Our target is a type II toxin-antitoxin system HicB family antitoxin from Chloroflexota, or possibly one domain of it. The binder is a nanobody, with residues numbered sequentially along each chain rather than by an antibody scheme.

Here is the target: MNVDDYLQRPYTRILESDETGGWSARVLELEGCFSGGDTPDEANRNLSEAMSLWIEFQLEHGYEIPEPIDPATRWDEEDAPAARREAAPAA

And here is the starting nanobody: QVQLQESGGGLVQAGGSLRLSCAASGNLSSFLAVGWYRQAPGKEREFVAGIVRGTGADYADSVKGRFTISRDNAKNTVYLQMNSLKPEDTAVYYCAVSKIAVGGFTPPMDYWGQGTQVTVSS

Structure prediction before any mutation:
Amino acid sequence: MNVDDYLQRPYTRILESDETGGWSARVLELEGCFSGGDTPDEANRNLSEAMSLWIEFQLEHGYEIPEPIDPATRWDEEDAPAARREAAPAA
Amino acid sequence: QVQLQESGGGLVQAGGSLRLSCAASGNLSSFLAVGWYRQAPGKEREFVAGIVRGTGADYADSVKGRFTISRDNAKNTVYLQMNSLKPEDTAVYYCAVSKIAVGGFTPPMDYWGQGTQVTVSS
């Protein structure tokens, strides 16, 4: 897979405003992949650039690239409805 | 757009201390990363210290324990406290900022200051 293939995958982006009036963004699954901006749109565009560099570095050095985390499986099973938890496949 | 201006450089004897300041004309809080770099004559520019918002400070091995970077967003200023200075610390010191961070301070920085000379005599 190349950088563009990874960028098409459903990684989770987290955008937050801060007390100073700026915005920060990070990729949930990609530790150390951060961006900032004056607006959420700017922070998000900069995050795409940060992702490209992050992935390029991992590919260049043969390091692992984490898989995207499905939002449904990210939640703590204790917070999930009991029926959903009991419906989970037996191993 | 942001403009960065370093100050606080000068001549100091080995073992002495200096505090560098980097004043920003734009909103420093919108940048994720701030850092200090240095370049001695005939050498490549090298990383000295940096702060990535949310992850803390990082330092080049050659300055760990002697230099401390700090950031004052209210004053729109970045500082580098340099203690126990050595002749090999002689260089032009530059501050720089970036709107991205990738595993530290390895990406190209977006804006650079003009530099301030630090000279450490033996």

The site combines a strand, running from target F34 to G37, with a neighbouring helix that carries E42, A50 and W54. Nearby loops contribute the acidic D18 and D38. The nanobody's CDR3 lies between strand and helix, while CDR1 and CDR2 reach the strand and loops.

Every structure and binding outcome here is a computer prediction, not a measurement. Each round makes one change to the baseline, our best design so far.

## Round 1: A101L

We begin with A101L in CDR3, and predicted affinity is flat. The binder's alanine touches target F34 and makes a backbone hydrogen bond with it. Leucine offers the ring more hydrophobic surface, but this variant cannot be placed reliably, so we cannot tell whether that surface is used. The baseline stays.

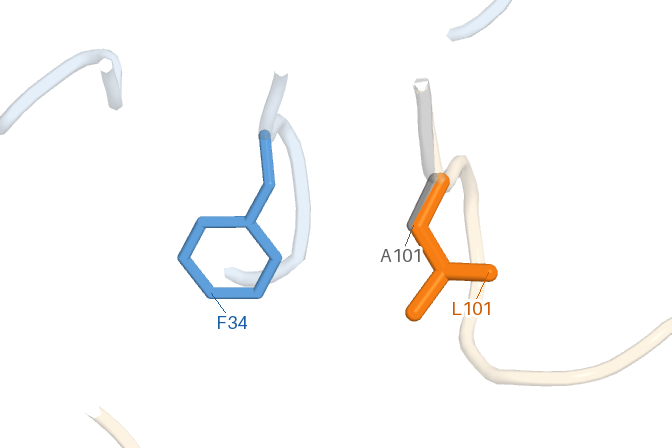
Binder change A101L beside target F34, with the old side chain in gray, the new one in orange and target residues in blue. Here and below, any dashes link polar atoms that lie close in one sampled model; the text counts only contacts that most of the models share.

## Round 2: N27T

For N27T in CDR1, the predicted binding verdict is steady. The asparagine has no consistent contact with the target, so there may be little to lose by swapping it for another small polar residue. The threonine variant's position on the target is uncertain, and we keep asparagine.

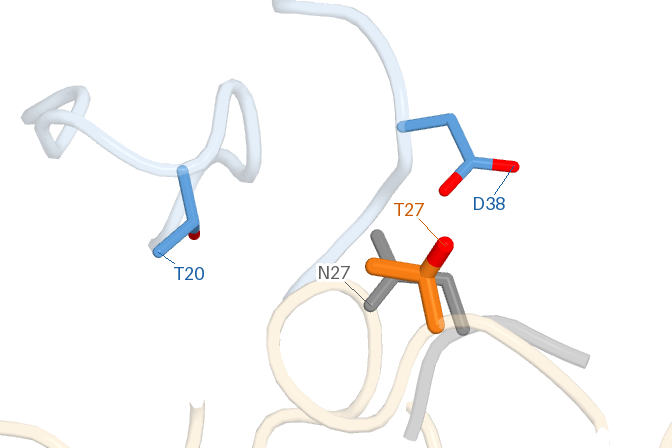
Binder change N27T, with target T20 and D38.

## Round 3: S30Y

The outcome of S30Y is a predicted loss of binding. This CDR1 serine makes a backbone hydrogen bond with target G37, and also touches and hydrogen-bonds to D38. The tyrosine variant yields no dependable pose. Plausibly, a large ring does not fit where a small hydroxyl serves. Serine stays.

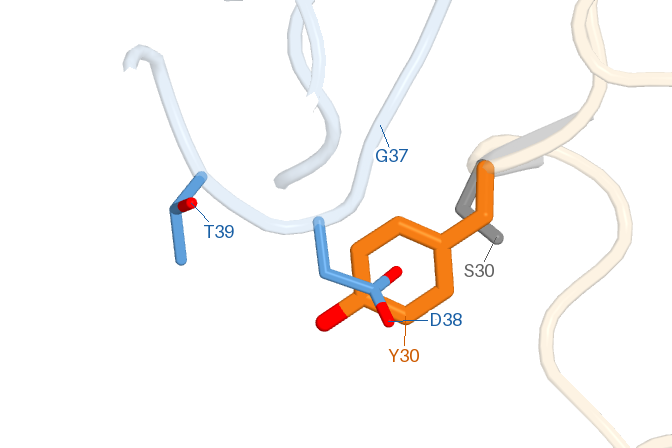
Binder change S30Y laid onto the earlier design's pose, with target G37, D38 and T39.

## Round 4: G103R

With G103R in CDR3, predicted affinity goes up. Glycine offers only a backbone hydrogen bond to target G32. Arginine keeps that bond and reaches the helix, lying against W54 and F57 and hydrogen-bonding to Q58 and the backbone of W54.

Arginine has a long stem that can rest on aromatic rings and a charged tip that donates hydrogen bonds, and both seem useful here. G103R enters the baseline.

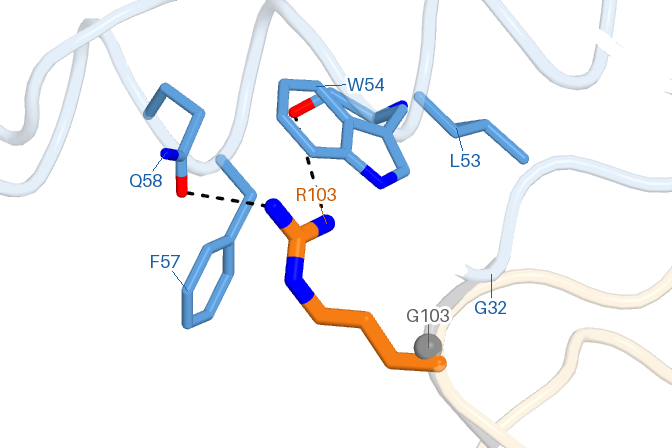
Binder change G103R, with target G32, L53, W54, F57 and Q58.

## Round 5: S30D

For S30D, the verdict is that predicted binding worsens. Serine's bonds to target G37 and D38 give way to a negative charge sitting close to D38, which is itself negative. Aspartate is fairly small, so repulsion is a likelier explanation than bulk. We keep serine.

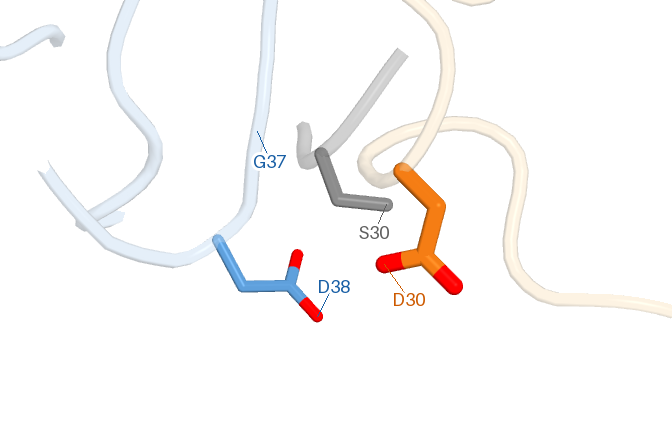
Binder change S30D, with target G37 and D38.

## Round 6: A101L

We return to A101L, now with R103 in the binder, and the outcome is a predicted gain in binding. Leucine keeps the backbone bond to target F34, although alanine's close packing with that residue drops out. The new contacts are in CDR2, where binder R53 hydrogen-bonds to target T20 and settles against G22 and S24. Meanwhile, binder R103 loses its bond to G32 and its contact with W54.

Leucine may help by adjusting how the loops sit, since its own contacts do not explain the result. The same change was neutral in round 1, so context appears to matter. L101 is carried forward.

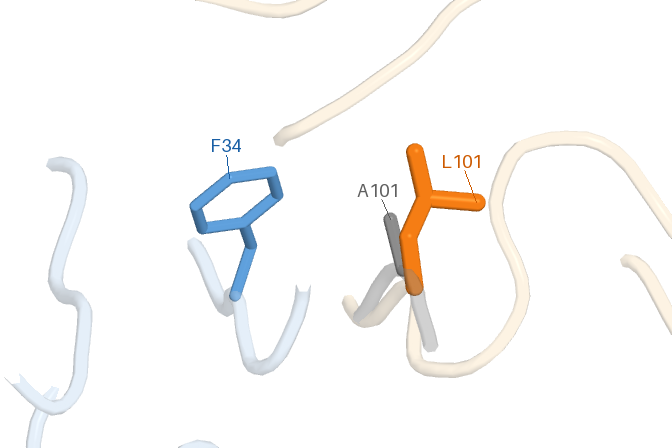
Binder change A101L, with target F34.

## Round 7: R103Y

With R103Y, predicted affinity falls sharply. In this baseline, the arginine's consistent contact is with target F57. Tyrosine keeps that and adds a hydrogen bond to Q58. Elsewhere, binder R53 gains contact with D18, while binder V102 loses target L53.

Those contacts hardly account for so large a fall. One possibility is that arginine's positive charge matters against this acidic target, even without a salt bridge. We retain R103.

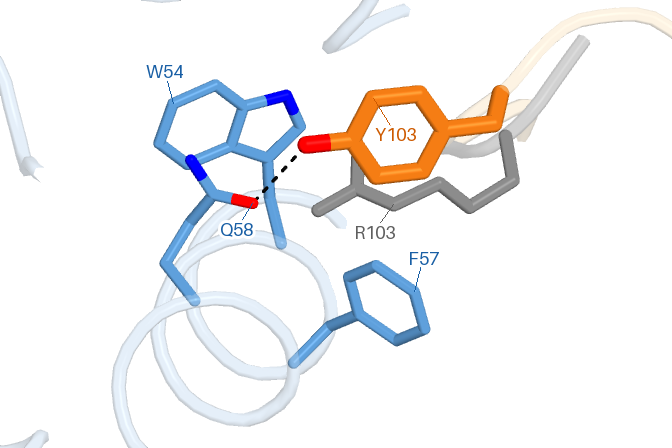
Binder change R103Y, with target W54, F57 and Q58.

## Round 8: V102P

The predicted verdict on V102P is much worse binding. This CDR3 valine nestles against A50, L53 and W54 on the target helix, and proline reaches only A50 and L53. Binder L101 gains contact with F34, and binder R53 trades its hydrogen bond to T20 for one to the W23 backbone.

Losing the tryptophan contact probably hurts, and proline's ring may also constrain the loop unfavorably. Valine stays.

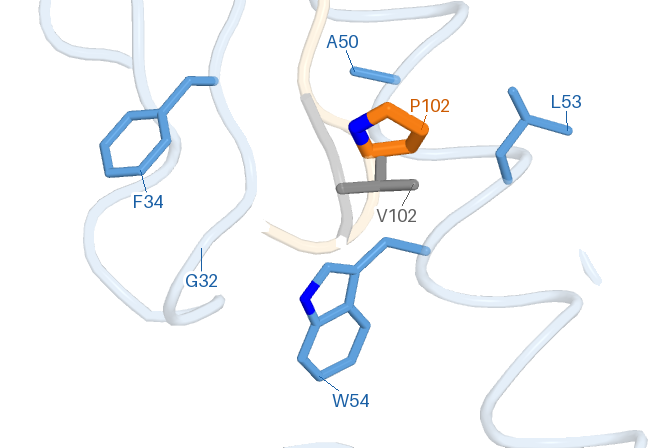
Binder change V102P, with target G32, F34, A50, L53 and W54.

## Round 9: R103V

The outcome of R103V is a large predicted loss of binding. Arginine rests against target F57, whereas the valine variant has no trustworthy pose to inspect. Valine lacks both the reach and the charge of arginine, and either could matter. The baseline is unchanged.

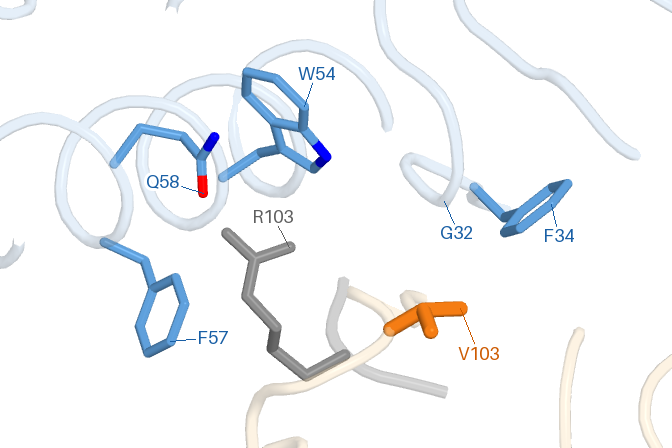
Binder change R103V, with target G32, F34, W54, F57 and Q58.

## Round 10: I100R

With I100R in CDR3, predicted affinity is far down. Isoleucine sits between target S35 on the strand and N46, E49 and A50 on the helix. Arginine might seem a natural partner for E49, but the variant cannot be positioned with confidence. The likely lesson is that this space suits a compact hydrophobic side chain, despite the acid next door. We keep isoleucine.

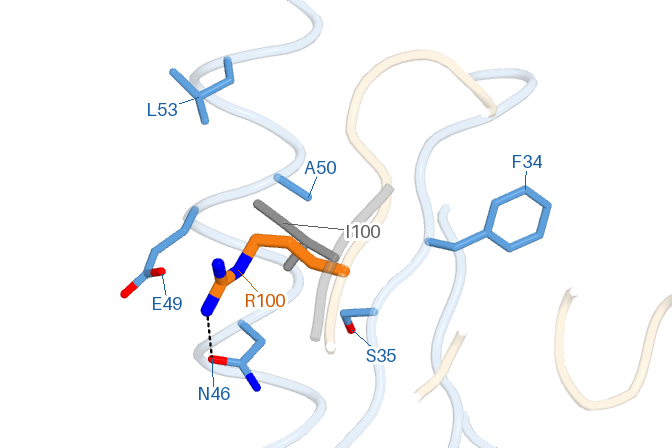
Binder change I100R, with target F34, S35, N46, E49, A50 and L53.

## Round 11: R103I

For R103I, the verdict is that predicted binding worsens greatly. Isoleucine gives up target F57 and instead touches G32 and F34, with a backbone bond to G32. Binder F105 takes over contact with F57, while binder R53 loses its bond to T20 and its contact with S24.

Hydrophobic contact nearby does not seem to replace what arginine supplies, and the CDR2 losses may add to the cost. Arginine remains.

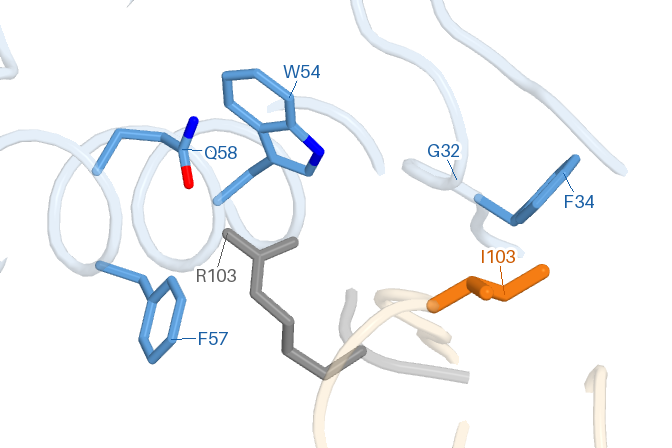
Binder change R103I, with target G32, F34, W54, F57 and Q58.

## Round 12: S29P

The outcome of S29P in CDR1 is a predicted loss of binding. Serine touches target T20, while proline makes no lasting contact, and the whole pose shifts. Binder S30 loses its hydrogen bond to D38, and R103 leaves F57. New contacts form between binder R53 and D18, L101 and F34, and R103 and the G32 backbone, but they apparently do not compensate.

Proline restricts the backbone, which may explain why its effects spread to its neighbours. We keep serine.

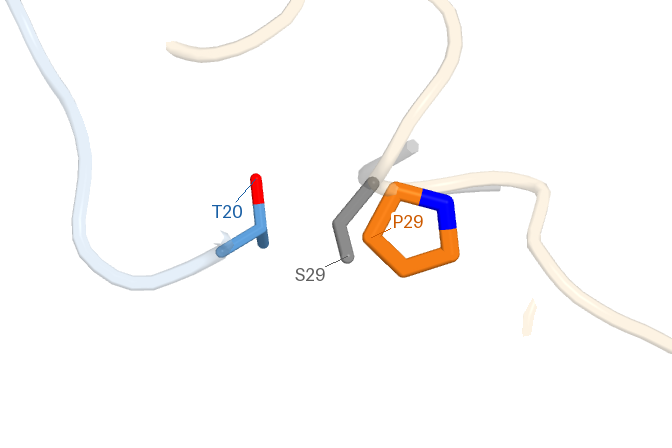
Binder change S29P, with the old binder laid onto the new pose and target T20 drawn.

## Round 13: L101N

With L101N, predicted affinity drops steeply. Leucine makes the backbone bond to target F34, and the asparagine variant finds no reliable placement. The two side chains are similar in size, so the likely problem is putting a polar amide beside an aromatic ring. Leucine stays.

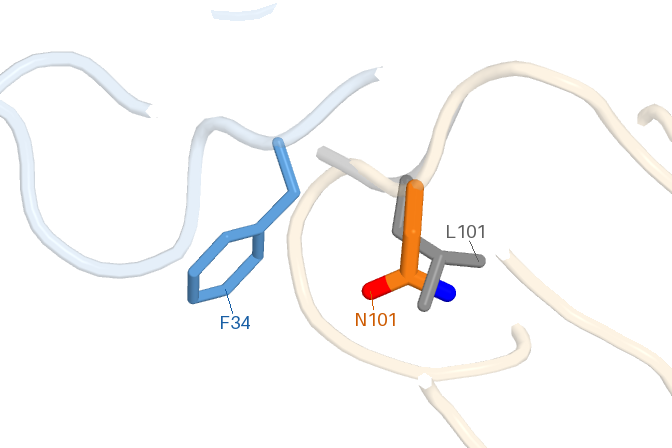
Binder change L101N, with target F34.

## Round 14: R103Q

The predicted verdict on R103Q is far weaker binding. Glutamine still touches target F57, as arginine does, but the pose moves. Glutamine is fairly long and can donate hydrogen bonds, yet it is neutral. That strengthens the case for charge, although arginine's extra length and flat tip could also matter. We keep R103.

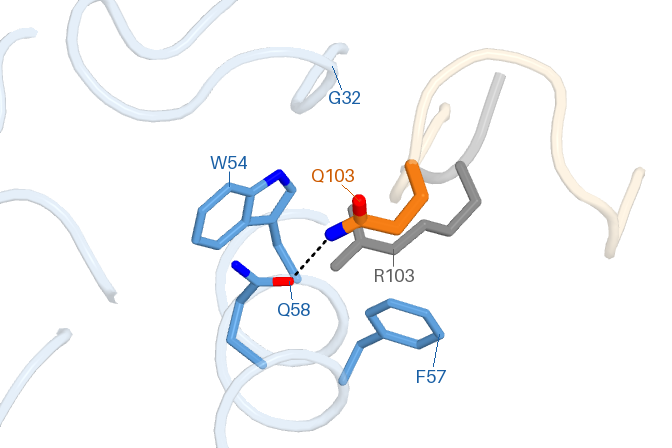
Binder change R103Q, with target G32, W54, F57 and Q58.

## Round 15: L32V

The outcome of L32V in CDR1 is a predicted gain in binding. Valine touches target F34 and S35, just as leucine does. Around it, binder S30 gains contact with G37, R53 hydrogen-bonds to the G22 backbone, and T55 meets F34. Binder I100 loses its contact with S35.

The shorter side chain may let CDR1 and CDR2 settle closer to the target while still covering the same hydrophobic spot. V32 joins the baseline.

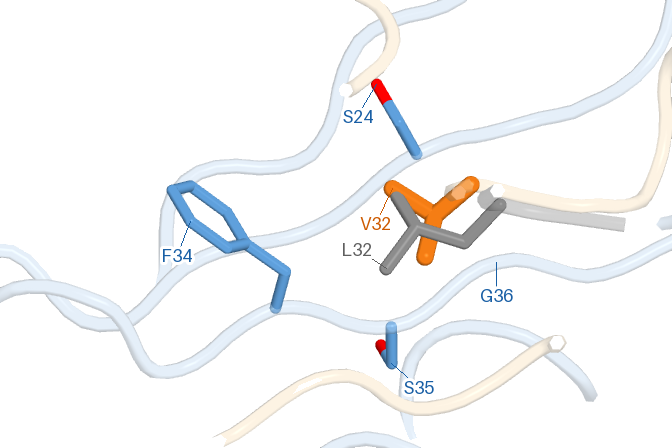
Binder change L32V, with target S24, F34, S35 and G36.

## Round 16: R103G

With R103G, a return to the starting residue, predicted affinity goes down. Contact with target F57 disappears, and the backbone bond to G32 returns. Binder S29 and N73 gain hydrogen bonds to T20 and D18, respectively, while binder R53 gains contact with D18 and loses it with G22.

This agrees with round 4, so we keep arginine. The loss is milder than with tyrosine, valine, isoleucine or glutamine, though those were tried on an earlier baseline. An ill-suited side chain may cost more here than having none.

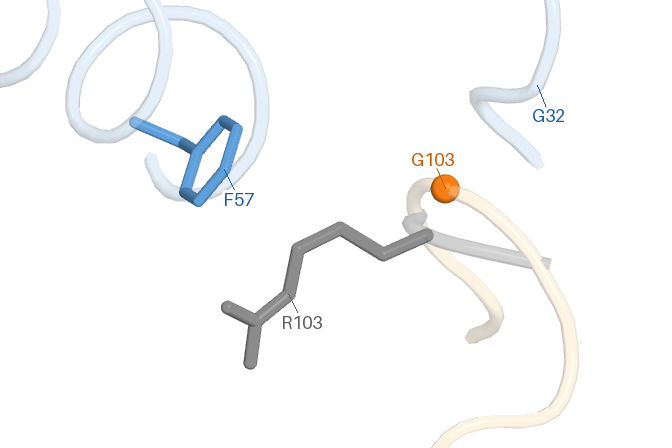
Binder change R103G, with target G32 and F57.

## Round 17: V52A

For V52A in CDR2, the verdict is that predicted binding worsens markedly. Valine leans on target F34, and alanine makes no consistent contact. Next door, binder R53 loses its salt bridge to D18 and both its hydrogen bond and its packing with G22. CDR1 picks up hydrogen bonds to T20 and G37, apparently to little benefit.

Valine seems both to cover the ring and to hold its neighbour in position. It stays.

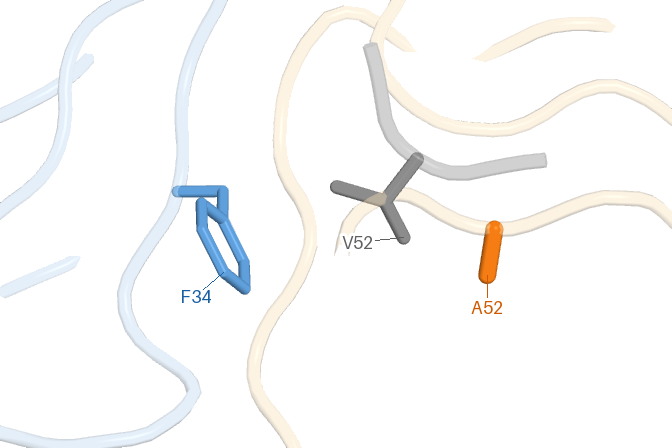
Binder change V52A, with target F34.

## Round 18: L101I

The outcome of L101I is a predicted loss of binding. In this baseline, leucine both touches target F34 and bonds to its backbone, and isoleucine does the same. The differences lie elsewhere: binder R53 leaves G22 for contact with D18 and a bond to the S17 backbone, and binder S29 bonds to T20.

Isoleucine branches closer to the backbone, which may alter how the loops sit. Shape seems to count as well as hydrophobicity, and we keep leucine.

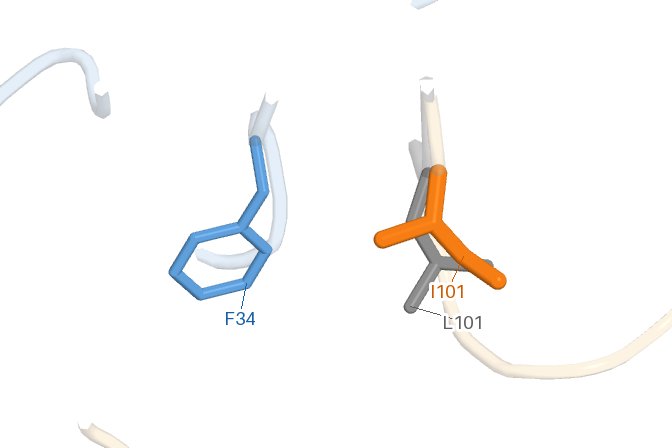
Binder change L101I, with target F34.

## Round 19: S30V

With S30V, predicted affinity is down. Valine preserves the backbone bond to target G37 and still touches G37 and D38, but it has no hydroxyl to bond with D38. Binder R53 also loses its hold on G22. Taken with tyrosine and aspartate, this suggests that the position needs a small, neutral hydrogen-bond donor. Serine stays.

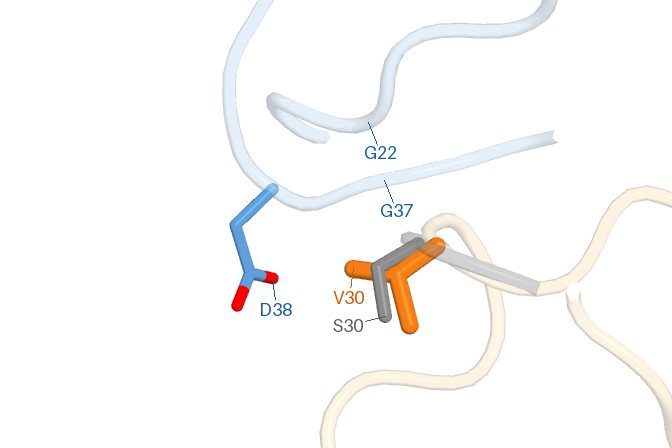
Binder change S30V, with target G22, G37 and D38.

## What this target wants

The best design comes from round 15 and carries L32V, A101L and G103R. It is predicted to bind far better than the start, with a confidently modelled interface.

Here is its sequence: QVQLQESGGGLVQAGGSLRLSCAASGNLSSFVAVGWYRQAPGKEREFVAGIVRGTGADYADSVKGRFTISRDNAKNTVYLQMNSLKPEDTAVYYCAVSKILVRGFTPPMDYWGQGTQVTVSS

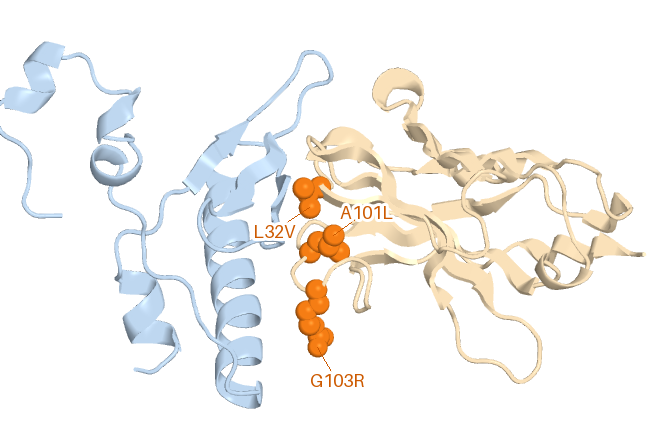
The final complex, with the target in pale blue, the binder in pale orange and the side chains that differ from the start as orange spheres.

The predictions favor a hydrophobic centre around target F34, supplied by binder V32, V52 and L101, with T55 alongside. Fit matters: valine does better than leucine at 32 and alanine at 52, and leucine does better than isoleucine or asparagine at 101. Against the target helix, they favor compact hydrophobic residues at binder 100 and 102, and arginine at 103, beside target F57.

Around that centre, binder S30, K99 and L101 make backbone bonds to the target strand. The target's acids meet donors and positive charges, with binder S30 and N27 at D38, R53 at D18 and K99 at E42, while framework N73 bonds to T20. Of these side chains, only serine at 30 is shown to be preferred by a direct comparison.

The predictions argue against proline at binder 29 or 102, arginine at 100, and a bulky, acidic or nonpolar replacement at 30. They also disfavor every neutral residue tried at 103, even those that still touch F57.